Q: The target is a C-type lectin domain-containing protein from Cyprinodon variegatus: YKIKTFKSLLCAVKILASRLPHINCWFSAKSDLVKRSARCSRGWTPLNGRCFRYIPRPMSWAKAERNCVSMRGNLASVHDIEEYHEIQRLILTSSHEYKETWIGGTDAQEYYHWFWSDGTHFHFTNWCSGEPSNSWNIYGREHCLAINHGQQKCWNDLHCYHRKPSVCAKKGY

The starting design is a 71-residue minibinder: QLSPFDLEYQKMLKHKAKQQSEHQAHLAVIAASGDDDDDDDDELGRRTYAREMAEVRDFENKYKAYKAAQQ

The predicted pose of the binder on its target:
């Protein structure tokens, strides 16, 4: 019992002593360091084999995409509900609230044909009730995808000129 | 109950309210952010909103004429 407590208290100090039980503490620290060294550069959060970063500065969708491209990524795509919740957690951790935020969805190329700017398949959706709402006049209207809309924190479509924070995603290295 | 055109008018009113709300939020962000963005986004936003409101106005005129014709 005392040795387990002693082991915890001396984890950082016992790097030089191989006979103490600090090896478990050391291996746990190495696991955390491997996560940092294997996948994402500083300032990026690993999720599902990709790296994500919240950009708090409000900008248009097009500028947000160019900003992500300048960092060798794209505005984030979302492929299941768990990935969506992890992105929402990133936003909450970074901004201290669920801010309405740009991700990589747009239908600017064709009416009602949504695609991700990173070229992955647009399959999973989490639209707010009644969205996409651009349907009153559907011809040729360019819209972009924001998450964390309303009280339900679901997906909304709106014109791409609006300024919002954004989430970038890229491959790890 | 409602004619197809009456239903379209209700959809237009909802769309109008959404566009007005989003544009007011946009103007608030511009006012708060200072001059760190270029004018292209501001001009695009103004043109887009003006086009949306022009289309709303055109629809309102057609609807008014429709209601007048129904006596």
């Amino acid at each position: 019992y005392k040795i387990k407590t002693f082991k915890s208290l001396l984890c950082a100090v016992k790097i030089l002593a191989s006979r103490l039980p600090h090896i478990n503490c050391w291996f746990s620290a190495k696991s955390d360091l491997v996560k940092r060294s294997a996948r994402c550069s500083r300032g990026w959060t690993p999720l599902n084999g990709r790296c994500f970063r919240y950009i708090p500065r409000p900008m248009s969708w097009a500028k947000a995409e160019r900003n992500c491209v300048s960092m060798r990524g794209n505005l984030a795509s979302v492929h299941d509900i768990e990935e969506y919740h992890e992105i929402q957690r990133l936003i909450l951790t970074s901004s201290h609230e669920y801010k309405e935020t740009w991700i990589g969805g747009t239908d600017a190329q064709e009416y009602y044909h949504w695609f991700w700017s990173d070229g992955t398949h647009f399959h999973f959706t989490n639209w707010c009730s009644g969205e996409p709402s651009n349907s009153w006049n559907i011809y040729g209207r360019e819209h972009c995808l924001a998450i964390n809309h309303g009280q339900q924190k679901c997906w909304n479509d709106l014109h791409c000129y609006h300024r919002k924070p954004s989430v970038c995603a890229k491959k790890g290295y | 109950q409602l004619s197809p055109f009456d239903l379209e008018y209700q959809k237009m009113l909802k769309h109008k309210a959404k566009q007005q709300s989003e544009h007011q939020a946009h103007l608030a962000v511009i006012a708060a952010s200072g001059d760190d963005d270029d004018d292209d986004d501001d001009e695009l936003g103004r043109r887009t909103y003006a086009r949306e409101m022009a289309e709303v106005r055109d629809f309102e005129n057609k609807y008014k004429a429709y209601k007048a014709a129904q006596q």

How does it sit on the target?

A: Two helices and their acidic connecting loop form the interface. The binder's Met12, His15 and Phe59 gather around target Trp136, while its His26, Leu44 and Thr48 rest against target Tyr161. Binder Lys18 forms salt bridges with target Glu131 and Asp157, and the loop's aspartates pair with target Arg57, Lys63 and Arg163. All structures and outcomes here are predictions, with no measured affinities behind them.

Q: What does the first round's mutation, V29N in the first helix, do?

A: The modelled interface deteriorates. Binder Val29 nestles against target Pro58 and Arg163, and with asparagine no reliable placement emerges. A polar amide may be a poor partner for the proline ring and arginine's hydrocarbon stem. Valine stays.

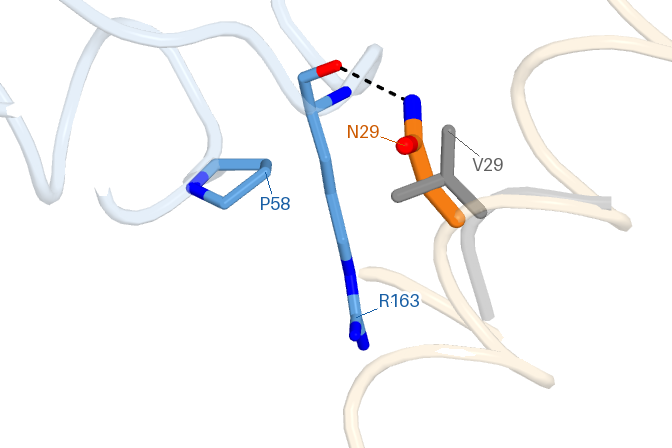
V29N beside target Pro58 and Arg163, with the old side chain gray, the new one orange and target residues blue. These views use one predicted model apiece and draw its polar contacts as dashes; the text follows the consensus of the predictions, so the two can differ.

Q: What about M12F, H26D and F59M together?

A: Again the modelled interface deteriorates. The original residues lie against target Trp136 and Tyr161, but the variant's position is too uncertain to read new contacts. No single mutation can be blamed, and all are dropped.

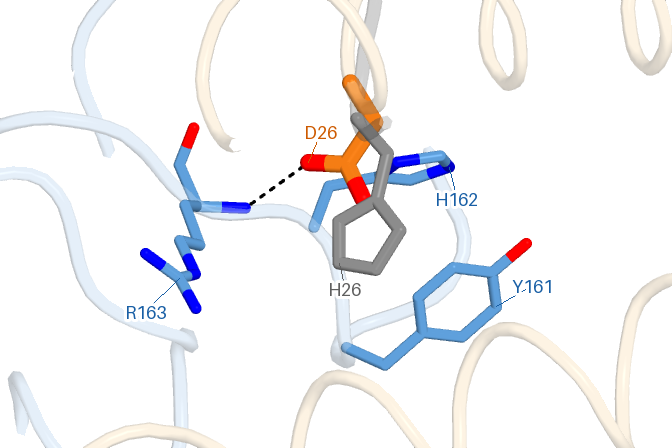
H26D with target Tyr161, His162 and Arg163.

Q: And M12I alone?

A: The modelled interface holds about level. The branched isoleucine keeps methionine's contact with target Trp136 and reaches Tyr139, but binder Leu44 and Phe59 lose their packing, perhaps cancelling the gain. The starting design remains the running best.

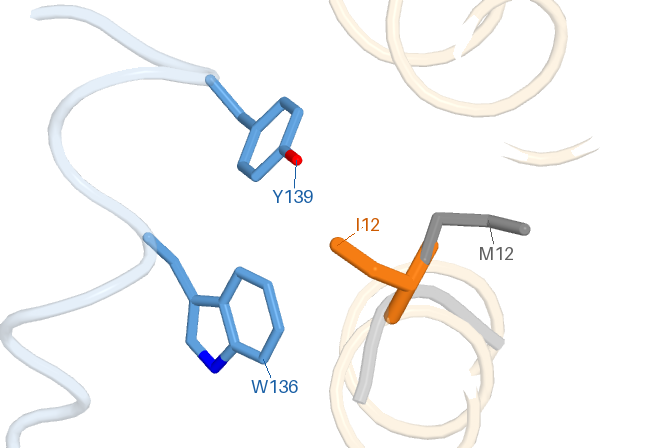
M12I with target Trp136 and Tyr139.

Q: How does D41A, early in the second helix, fare?

A: It makes little difference and is not kept. Binder Asp41 hydrogen-bonds to target Ser60 and pairs with Lys63. Alanine instead touches target Tyr161, which binder Leu44 lets go. Those polar links appear dispensable here.

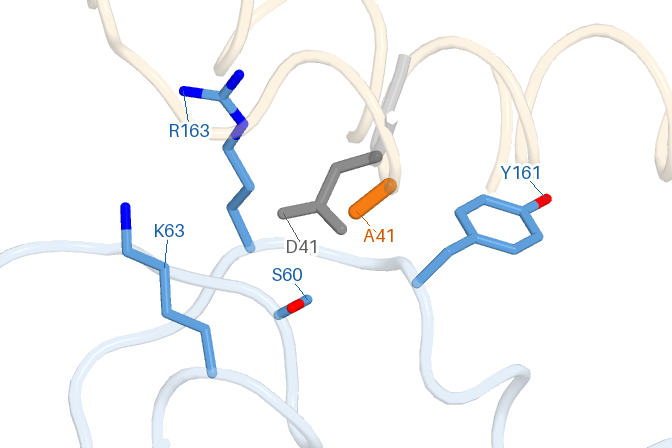
D41A with target Ser60, Lys63, Tyr161 and Arg163.

Q: What happens with H15F, in the first helix?

A: The modelled interface improves. Histidine lies against target Trp136, while phenylalanine covers both Trp136 and Asn137. Binder Lys11 also settles against that tryptophan, and binder Glu52 against target His159. A larger, less polar ring plausibly suits the indole better. This becomes the running best.

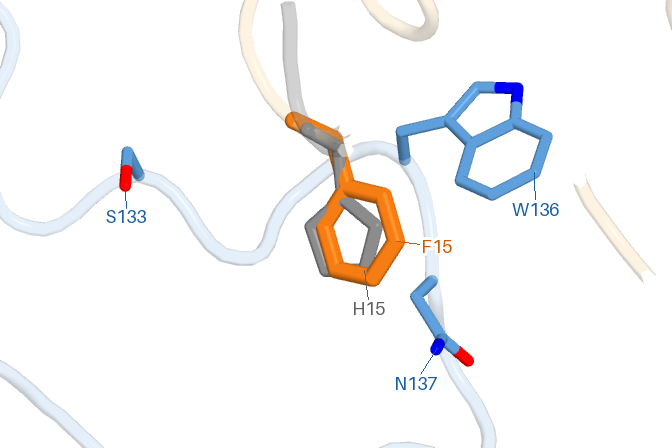
H15F with target Ser133, Trp136 and Asn137.

Q: And G45M, in the second helix?

A: This time the modelled interface deteriorates. Glycine only grazes target Tyr161, whereas methionine presses against it. Meanwhile, packing is lost between binder Phe15 and target Asn137, and between binder Asp41 and target Ser60. In this background, the added bulk may shift the binder. Glycine stays.

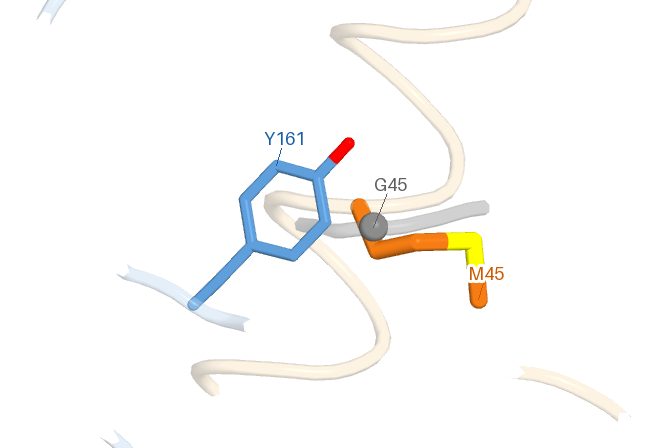
G45M with target Tyr161.

Q: What about its neighbour, L44F?

A: The modelled interface is much the same, so leucine is retained. Either side chain rests on target Tyr161. Elsewhere, binder Phe15 trades target Asn137 for Ile138, binder Asp35 pairs with target Arg57, and binder Lys11 leaves target Trp136. The extra ring seems only to redistribute contacts.

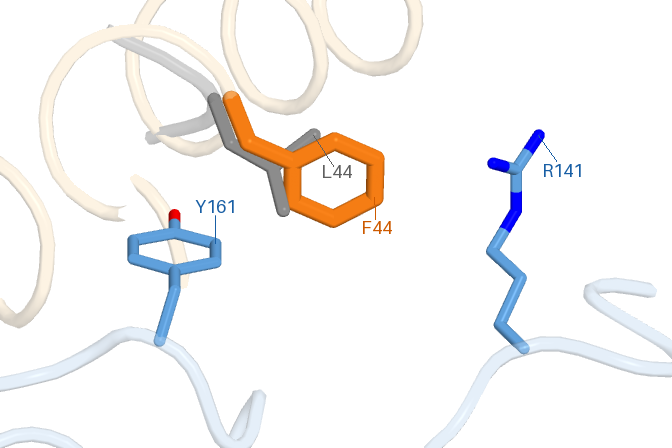
L44F with target Arg141 and Tyr161.

Q: What does Q19M do in the first helix?

A: It leaves the modelled interface essentially unchanged. Glutamine and methionine both merely brush target His159, so the more hydrophobic chain apparently finds little to bury. It is not adopted.

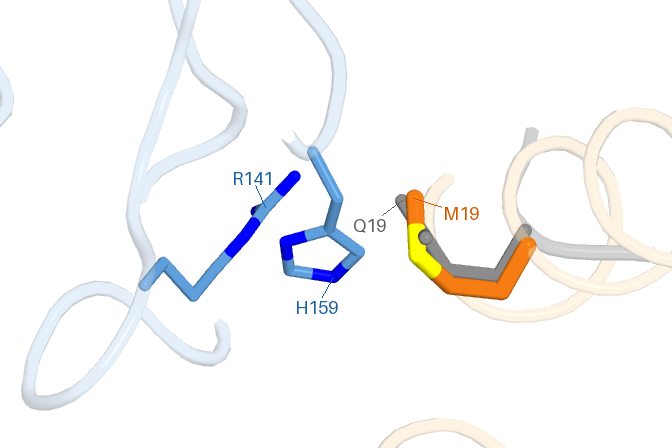
Q19M with target Arg141 and His159.

Q: And K11V, earlier in that helix?

A: The modelled interface holds steady. Lysine's long stem lies on target Trp136, while the shorter valine just skims Asn134, Ser135 and Trp136. Among other shifts, binder Gln19 gains a hydrogen bond to target His159 and binder Lys18 loses one to target Ser133, possibly an even trade. Lysine stays.

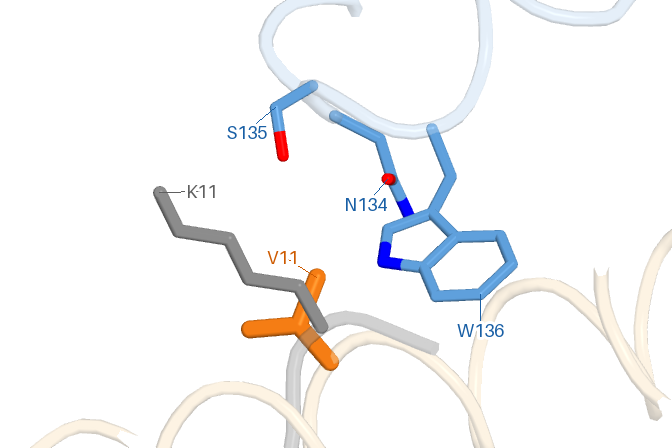
K11V with target Asn134, Ser135 and Trp136.

Q: How does H26N, further along that helix, turn out?

A: With this mutation the modelled interface improves. In the running best, histidine lies against target Tyr161 and His162. Asparagine keeps the His162 contact and hydrogen-bonds to the backbone of target Arg163, a residue that binder Ile30 now also meets. The compact amide probably fits that backbone better. H26N is carried forward with H15F.

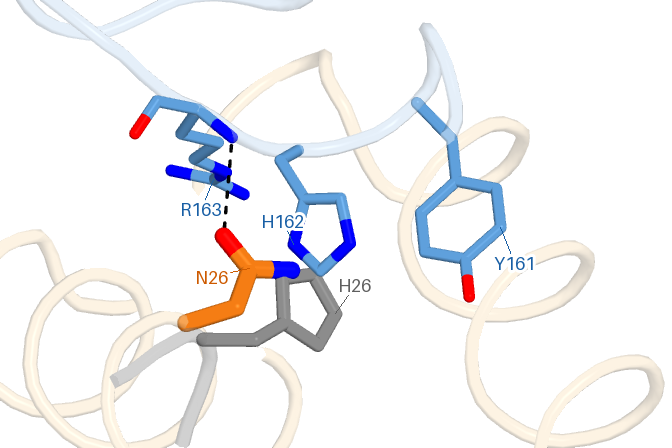
H26N with target Tyr161, His162 and Arg163.

Q: What comes of Q19E?

A: No appreciable change in the modelled interface. Glutamate turns a glancing contact with target His159 into a hydrogen bond, but the cost of stripping water from a charge may offset it. Glutamine remains.

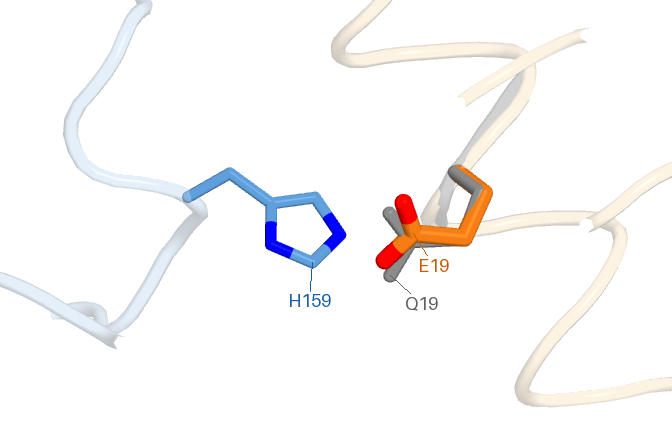
Q19E with target His159.

Q: And G45W?

A: The modelled interface deteriorates sharply. Where glycine hardly reaches target Tyr161, tryptophan lies against both Tyr161 and His162, and binder Thr48 loses its hold on that tyrosine. Such a large, rigid ring probably crowds the site. It is discarded.

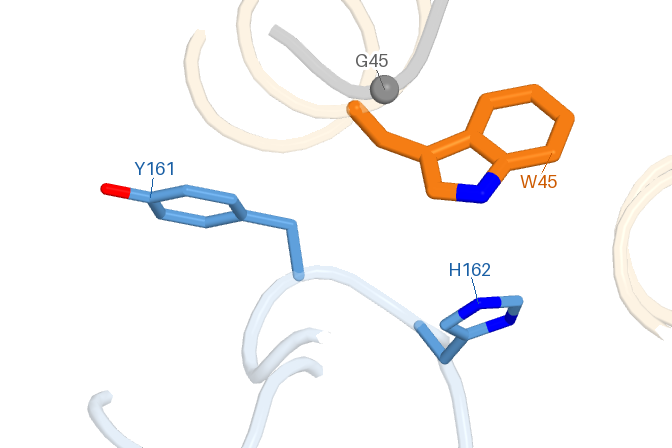
G45W with target Tyr161 and His162.

Q: What about E22H, in the first helix?

A: The modelled interface deteriorates, so glutamate stays. Both residues hydrogen-bond to target Asn156 and lean on Leu158, and the contacts do not explain the decline.

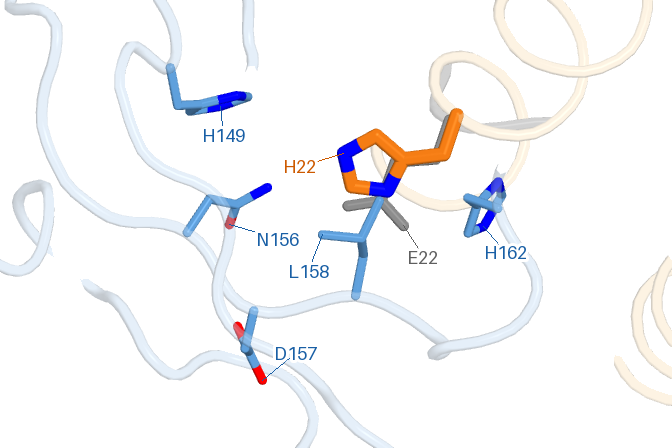
E22H with target residues including Asn156, Asp157 and Leu158.

Q: How does E55Q fare in the second helix?

A: This round leaves the modelled interface about where it was. Removing the charge exchanges a salt bridge with target Arg141 for packing against Trp136, and binder Asp36 loses its pairing with target Arg163. The new packing may compensate, but the running best is unchanged.

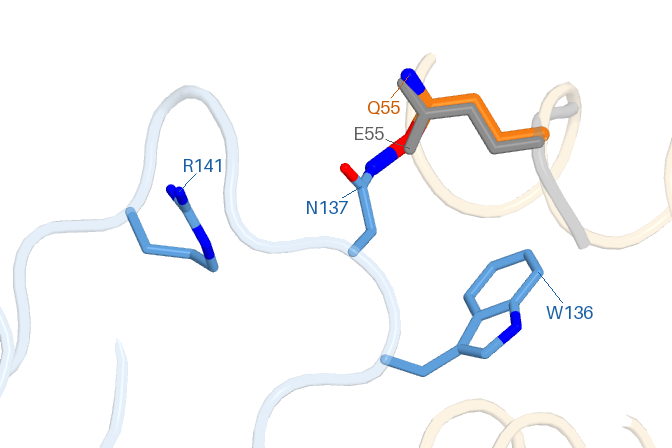
E55Q with target Trp136, Asn137 and Arg141.

Q: And M12Q, D38Q and G45M together?

A: The modelled interface improves, and all three are kept. Binder Gln12 touches target Trp136, as methionine does. In the binder's loop, Asp38 forms salt bridges with target Lys63 and Arg163; Gln38 instead lies against both and against target Met59, while hydrogen-bonding to the backbone of target Pro58 and Ser60. Unlike a carboxylate, its amide can donate hydrogen bonds.

Binder Met45 reaches target Tyr161 more fully than glycine. Binder Asp40 also pairs with target Lys63, and binder Glu52 bonds to target Asn137. Since G45M alone is unfavourable in an earlier background, its effect may depend on context, or the other mutations may outweigh it. None can take individual credit.

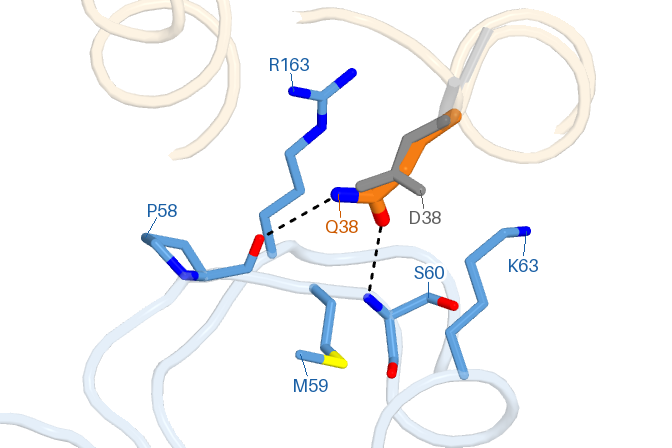
D38Q with target Pro58, Met59, Ser60, Lys63 and Arg163.

Q: Which design is best overall?

A: The one carrying M12Q, H15F, H26N, D38Q and G45M. Its modelled interface improves greatly on the start and is predicted with confidence: QLSPFDLEYQKQLKFKAKQQSEHQANLAVIAASGDDDQDDDDELMRRTYAREMAEVRDFENKYKAYKAAQQ

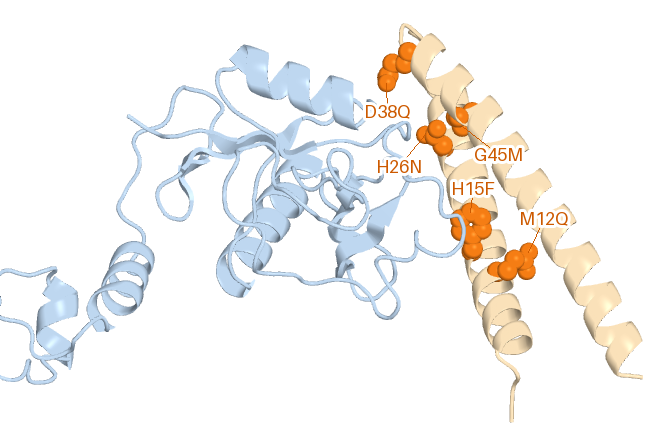
The final complex, with the target pale blue, the binder pale orange and side chains that differ from the start as orange spheres.

Q: What does this target want from a binder?

A: The predictions favor surrounding target Trp136, with phenylalanine at binder position 15 supported by residues such as Gln12 and Phe59. Near target Pro58 and Arg163, they favor hydrophobic valine at binder position 29 and amides that reach the target backbone: Asn26 and, within its tested combination, Gln38. Between these patches, binder Lys18 and Glu22 supply polar links around target Asn156, while binder Leu44 and Thr48 cover target Tyr161. Acidic residues in and just after the binder's loop complement target Lys63 and Arg163.

They disfavor asparagine at binder position 29, histidine at 22 and especially tryptophan at 45, where methionine appears in an improved design only alongside other mutations. The single substitutions tried at 11, 12, 19, 41, 44 and 55 change little, so a new contact alone does not ensure better predicted binding.